# Mutations in a nanobody against a Mesorhizobium transcriptional regulator

The target is a transcriptional regulator from an unclassified Mesorhizobium.

Target sequence: MNFTSQIKPGVQNFMSDPDGKSGLELAVEAIGQAKKLAEMLDITPQAVSQWKQIPHDRVIAVERLTGIHRGRLRPDLYPPELPSVDLVRASA

Starting nanobody, numbered sequentially along the chain: QVQLQESGGGLVQPGGSLRLSCAASGSPVKDYLVGWYRQPPGKQREWVATILVIGILLYADSVKGRFAISRDNAKNTVYLQMNDLKPEDTAVYYCNARRGYESSWGQGTQVTVSS

Structure prediction before any mutation:
Amino acid sequence: MNFTSQIKPGVQNFMSDPDGKSGLELAVEAIGQAKKLAEMLDITPQAVSQWKQIPHDRVIAVERLTGIHRGRLRPDLYPPELPSVDLVRASA
Amino acid sequence: QVQLQESGGGLVQPGGSLRLSCAASGSPVKDYLVGWYRQPPGKQREWVATILVIGILLYADSVKGRFAISRDNAKNTVYLQMNDLKPEDTAVYYCNARRGYESSWGQGTQVTVSS
Repeated sequence: MNFTSQIKPGVQNFMSDPDGKSGLELAVEAIGQAKKLAEMLDITPQAVSQWKQIPHDRVIAVERLTGIHRGRLRPDLYPPELPSVDLVRASA
Repeated sequence: QVQLQESGGGLVQPGGSLRLSCAASGSPVKDYLVGWYRQPPGKQREWVATILVIGILLYADSVKGRFAISRDNAKNTVYLQMNDLKPEDTAVYYCNARRGYESSWGQGTQVTVSS
């Protein structure tokens, strides 16, 4: 995991998850390097290096590339579904 | 839930070759992004190579041209062919498979390259 040189490891407050890695950190780890992720997205490595999190308009592309679920990549945008209070039953 | 077991590590002289195997069970490995990583003595784990679900192959610069990742769906196994091995390739090698919310690591296999 050489993402430290591509993602500044001291900025973690908004990037936390159960194992301490953000969705961006997981995506970079899965692909291998931030510059390889940039190449696969057809954007500059400089653009990815400036990301604090995966931009909202890139999340689906990153999900398709990495196979990591969008709700893990950006849980603020795609929160886990809550149990719904639902009056619809098998009467359908 | 996929389970992974690495094998094929060992002691080899510089310039030698080894093939590592990442045998998957519980799910078809073809559905996963699979990567090889290594942890050299006293250093952080570092990326080596990745095979995407669609079959695109990615390599770290330090191994490009010497290592080859491949997948055999019939054997449910991902391989890392390592040629022209150097002392700096000495590490414990791990494979990882990712799909959705799932991320699974193998237990690792030791590769030692010494003269």

All structures and effects reported here come from computational prediction, not from measurement.

## L58W/G100M

With L58W/G100M, the nanobody is predicted to bind far more weakly, so the starting design remains the template. Originally, L58 in CDR2 rests against target I31, and the backbone of G100 in CDR3 hydrogen-bonds to that of target G67 and H69. The variant has no reliable pose, and either larger side chain could be responsible.

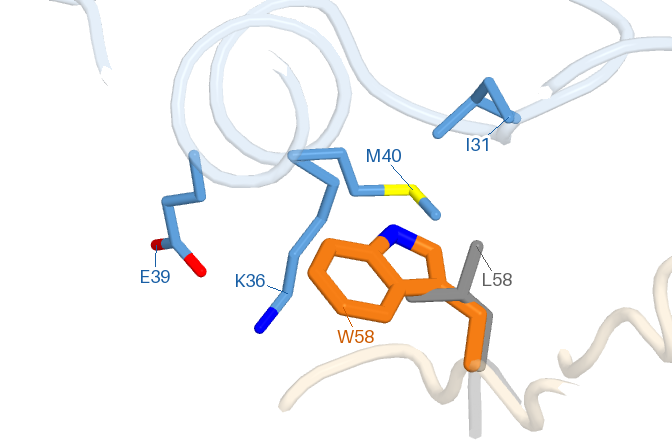
L58W near target I31, K36, E39 and M40, with the old side chain in gray, the new one in orange and target residues in blue. Each close-up shows one of several predicted models, with close polar atoms joined by dashes; the text counts only contacts that most of the models share.

## G100A

G100A alone is expected to give a far weaker binder. Adding just a methyl group leaves no convincing placement on the target. The backbone pairing with target G67 and H69 probably needs either the close approach or the backbone angles that glycine allows.

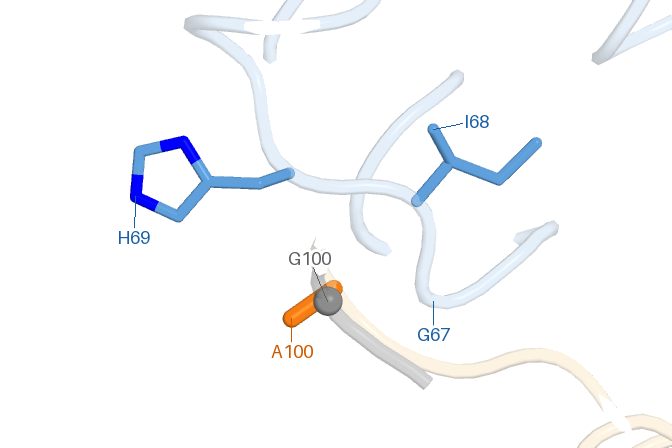
G100A overlaid on the template's pose, beside target G67, I68 and H69.

## R98Y/S103T

The CDR3 pair R98Y/S103T is predicted to bind more tightly and becomes the template. R98 forms a salt bridge with target E29 and touches A30. Y98 hydrogen-bonds to E29 instead, and lies against target L26, E29, A30 and I68. T103 grazes target L26, whereas S103 has no lasting contact. Broader nonpolar packing may explain the gain, although this step cannot separate the mutations.

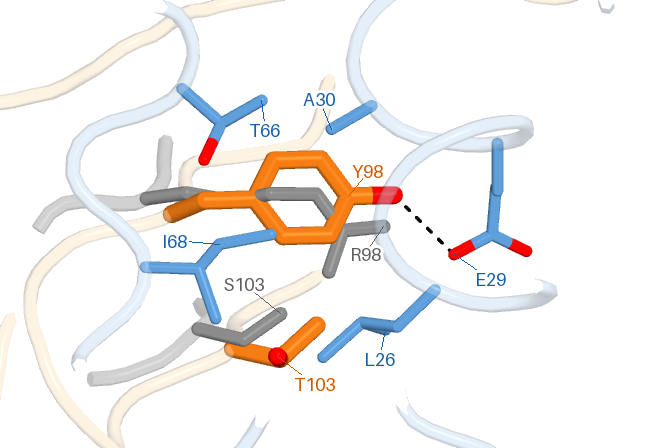
R98Y/S103T with target L26, E29, A30, T66 and I68.

## L52Y

L52Y is expected to make a much weaker binder, and its pose is uncertain. In the template, L52 of CDR2 only brushes target I31, M40 and L65. A tyrosine may be too bulky or too polar for this hydrophobic patch.

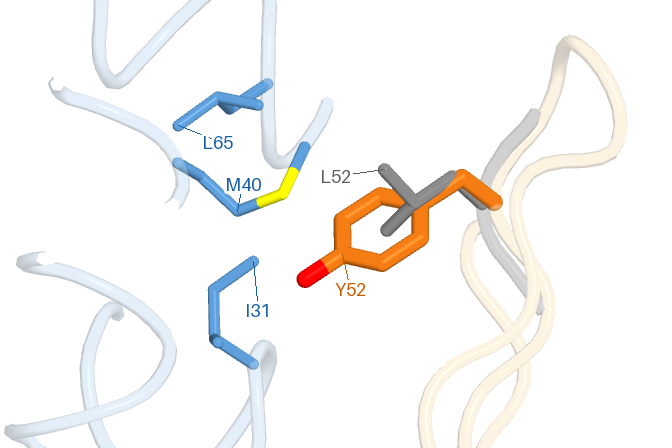
L52Y overlaid on the template's pose, near target I31, M40 and L65.

## L52G

Removing the same side chain with L52G also yields a design predicted to bind far more weakly, again without a dependable pose. Since neither tyrosine nor glycine substitutes for it, leucine seems to matter more than its light contacts suggest, perhaps by filling space or supporting CDR2.

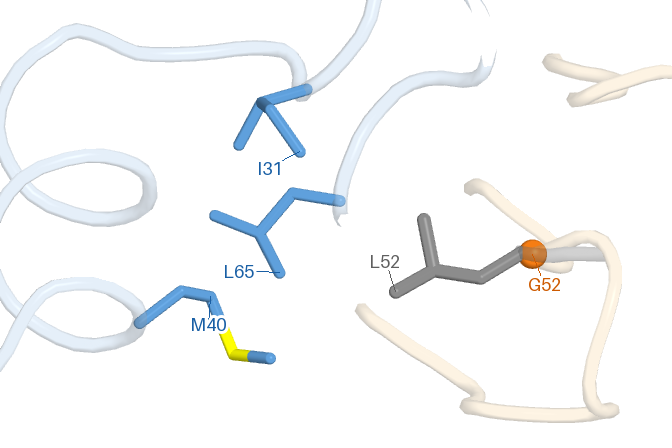
L52G overlaid on the template's pose, near target I31, M40 and L65.

## R99L/G100S

The R99L/G100S variant is expected to be a far weaker binder and cannot be placed with confidence. R99 in the template's CDR3 has only a glancing contact with target G67. Given the G100A result, replacing the glycine could be enough to explain this loss, leaving the effect of L99 unknown.

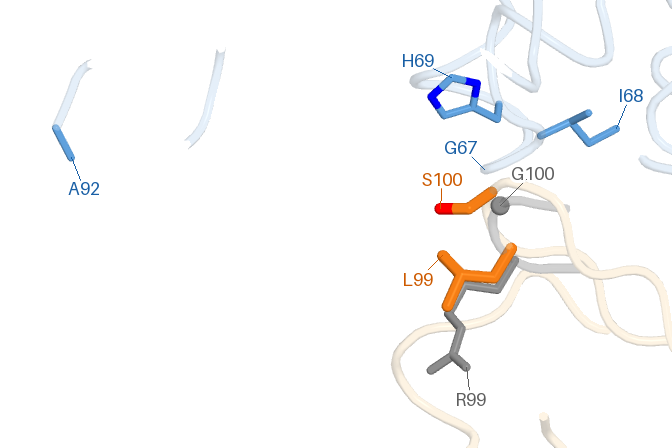
R99L/G100S with target G67, I68, H69 and A92.

## R99M

On its own, R99M is predicted to bind more weakly and is not kept. Methionine skims target G67 just as arginine does, so the contacts do not explain the decline. The lost positive charge may play a part.

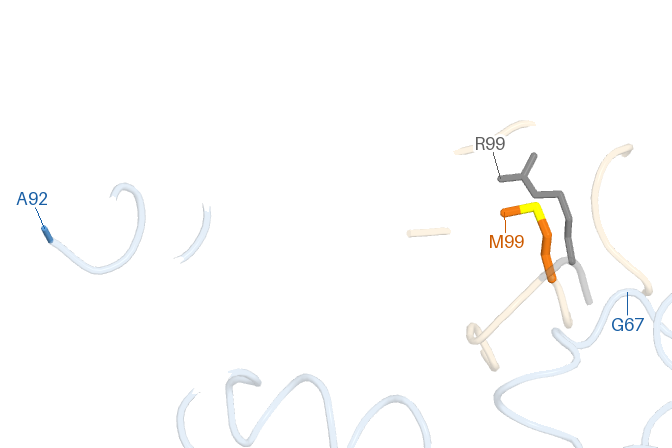
R99M near target G67 and A92.

## L33M/Y101R

Combining L33M and Y101R gives what is expected to be a much weaker binder, with no trustworthy pose. In the template, L33 of CDR1 sits against target A30 and T66, while Y101 of CDR3 hydrogen-bonds to target H69 and lies along H69, G71 and R72. An arginine there might be repelled by R72, but the methionine could also contribute.

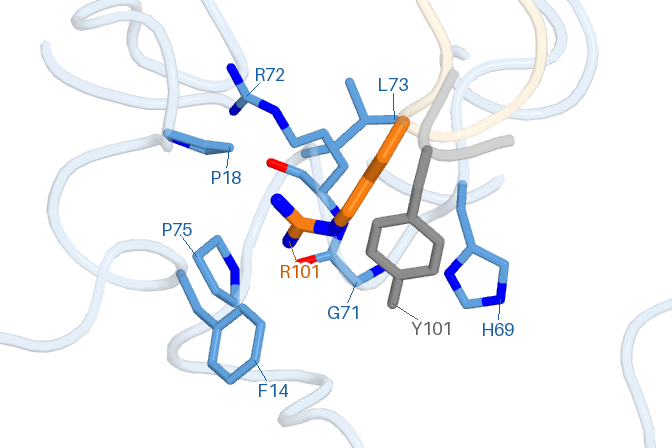
Y101R overlaid on the template's pose, with surrounding target residues including H69, G71 and R72.

## T103W

The nanobody carrying T103W is predicted to bind far more weakly. T103 only just reaches target L26, and tryptophan leaves the complex poorly defined instead of extending that contact. Its large ring may crowd the interface edge or disturb CDR3.

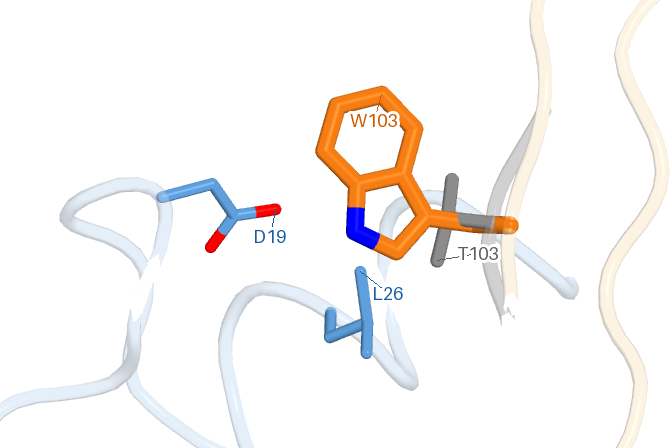
T103W overlaid on the template's pose, near target D19 and L26.

## K30R

K30R, in CDR1, is expected to produce a stronger binder and is carried into the template. The mutation preserves the positive charge, and neither side chain contacts the target consistently. The contacts therefore offer no explanation for the gain.

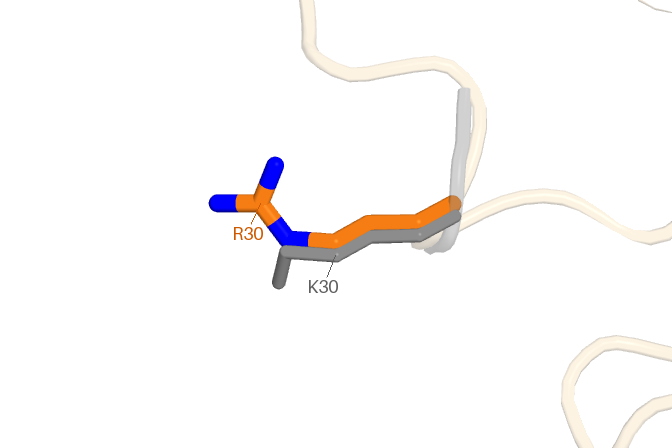
K30R, with no target residue close enough to be drawn.

## Y101P

With Y101P, the design is predicted to bind much more weakly and has no well-defined pose. Proline cannot reproduce the tyrosine's hydrogen bond to target H69 or its broad contact with H69, G71 and R72. It may also distort the backbone next to G100.

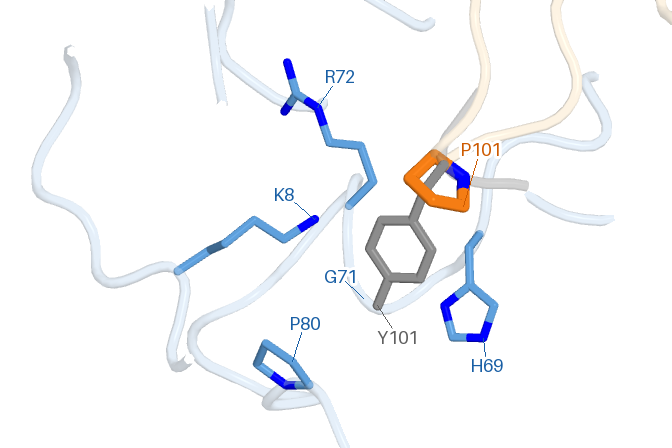
Y101P overlaid on the template's pose, with target K8, H69, G71, R72 and P80.

## Y98A/G100R

Y98A/G100R is expected to be a far weaker binder, and no reliable complex emerges. Alanine removes the ring that covers target L26, E29, A30 and I68, while arginine adds bulk where the backbone meets target G67 and H69. The glycine replacement may suffice for the loss, so alanine's share is unresolved.

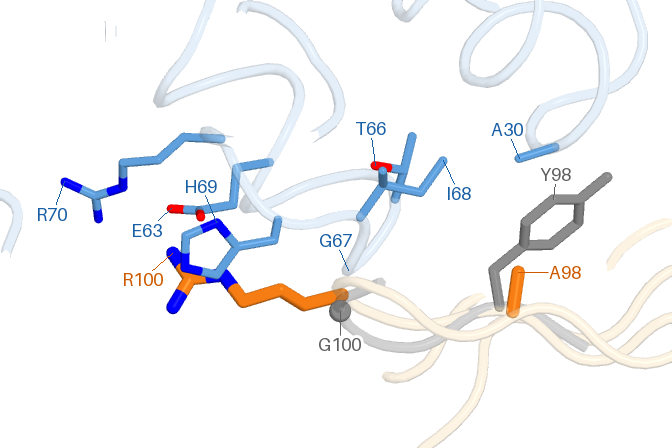
Y98A/G100R overlaid on the template's pose, with target residues including A30, G67, I68 and H69.

## Y98R/T103S

Restoring the original residues through Y98R/T103S, with R30 retained, gives a design predicted to bind more weakly. R98 regains its salt bridge to target E29 and touches A30 and I68, but neither it nor S103 reaches target L26. This supports keeping the Y98/T103 pair and suggests that the salt bridge is dispensable.

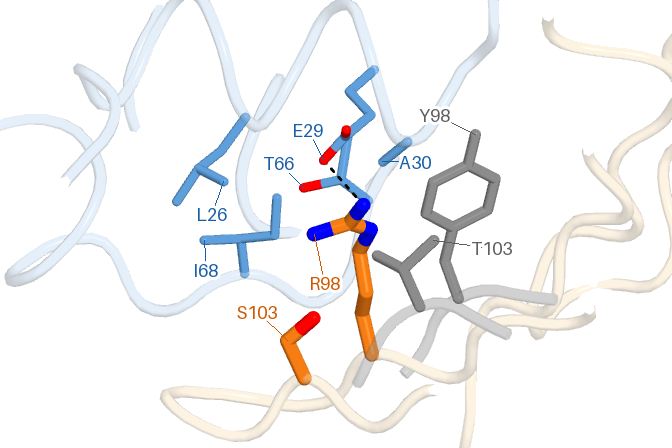
Y98R/T103S with target L26, E29, A30, T66 and I68.

## Y98V

Y98V is predicted to bind about as tightly as the template, which keeps its tyrosine. Valine retains only the contact with target I68 and loses the hydrogen bond to E29. Meanwhile, nanobody T103 gains a hydrogen bond to target R72, which may compensate. An aromatic ring does not appear essential at position 98.

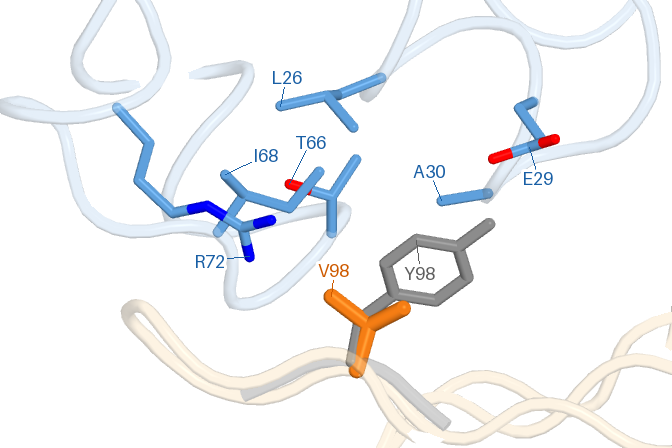
Y98V with target L26, E29, A30, T66, I68 and R72.

## I54E

The CDR2 mutation I54E is expected to make a stronger binder, and the template takes it up. Neither isoleucine nor glutamate holds a steady contact with the target. Elsewhere, T103 gains a hydrogen bond to target R72 and Y98 loses contact with target L26. The benefit may be indirect, but these shifts do not establish its cause.

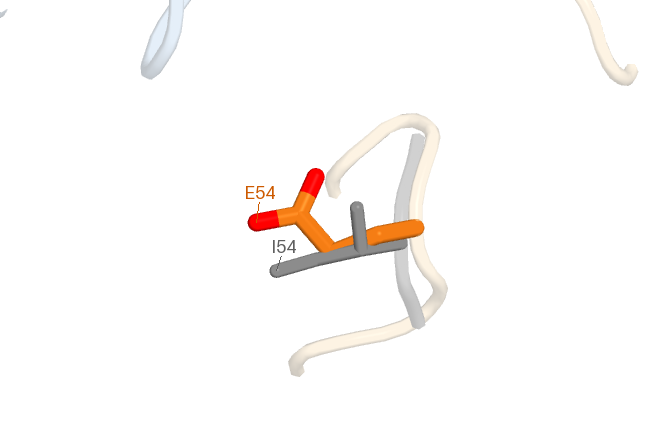
I54E, with no target residue near enough to be shown.

## Y98G

Y98G leaves a nanobody predicted to bind far more weakly, with an uncertain pose. Glycine gives up the hydrogen bond to target E29 and the packing against E29, A30 and I68. Because valine is tolerated, the likelier causes are the loss of all side-chain packing or added flexibility in CDR3.

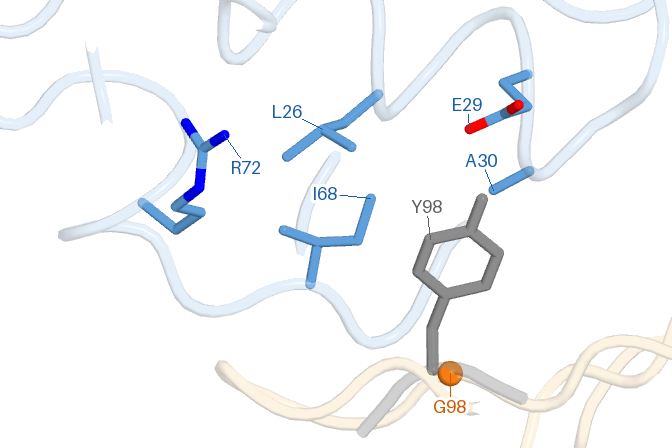
Y98G with target L26, E29, A30, I68 and R72.

## The resulting design

The best design carries K30R/I54E/R98Y/S103T. It has a confidently modelled interface and is predicted to bind far more tightly than the starting nanobody.

Final sequence: QVQLQESGGGLVQPGGSLRLSCAASGSPVRDYLVGWYRQPPGKQREWVATILVEGILLYADSVKGRFAISRDNAKNTVYLQMNDLKPEDTAVYYCNAYRGYETSWGQGTQVTVSS

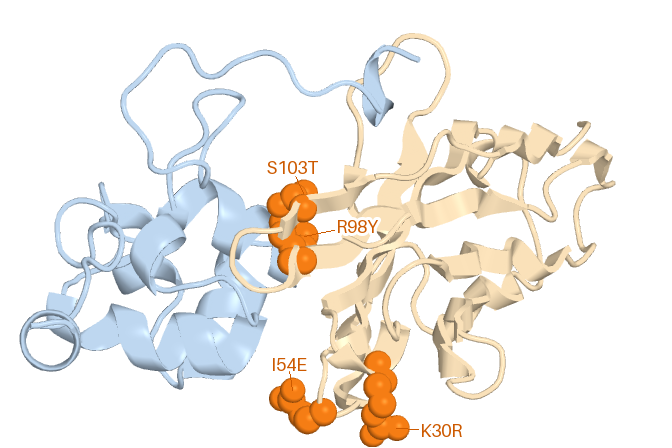
The whole final complex, with the target in pale blue, the nanobody in pale orange and side chains that differ from the start as orange spheres.

## What the target wants from a binder

The predictions favor a CDR3 that lies closely along target G67 to R72. Nanobody G100 pairs backbone to backbone with G67 and H69, and Y101 hydrogen-bonds to H69 while resting against target S16, H69, G71 and R72. T103 and the backbone of E102 hydrogen-bond to R72. Position 98 suits an uncharged side chain that reaches target I68, either tyrosine or valine, and arginine is preferred to methionine at 99.

The rest of the modelled interface centers on target E29 to M40. Nanobody L33, W47, I56 and L58 supply hydrophobic packing, Y37 and T50 hydrogen-bond to the target backbone, and R45 and D61 form salt bridges with target E29 and K35, respectively. None of these is tested by a single mutation. Away from direct contact, R30 and E54 are favored in the nanobody for unclear reasons.

The predictions argue against replacing G100, putting glycine at 98, proline at 101 or tryptophan at 103, and exchanging L52 for either a bulky tyrosine or a glycine.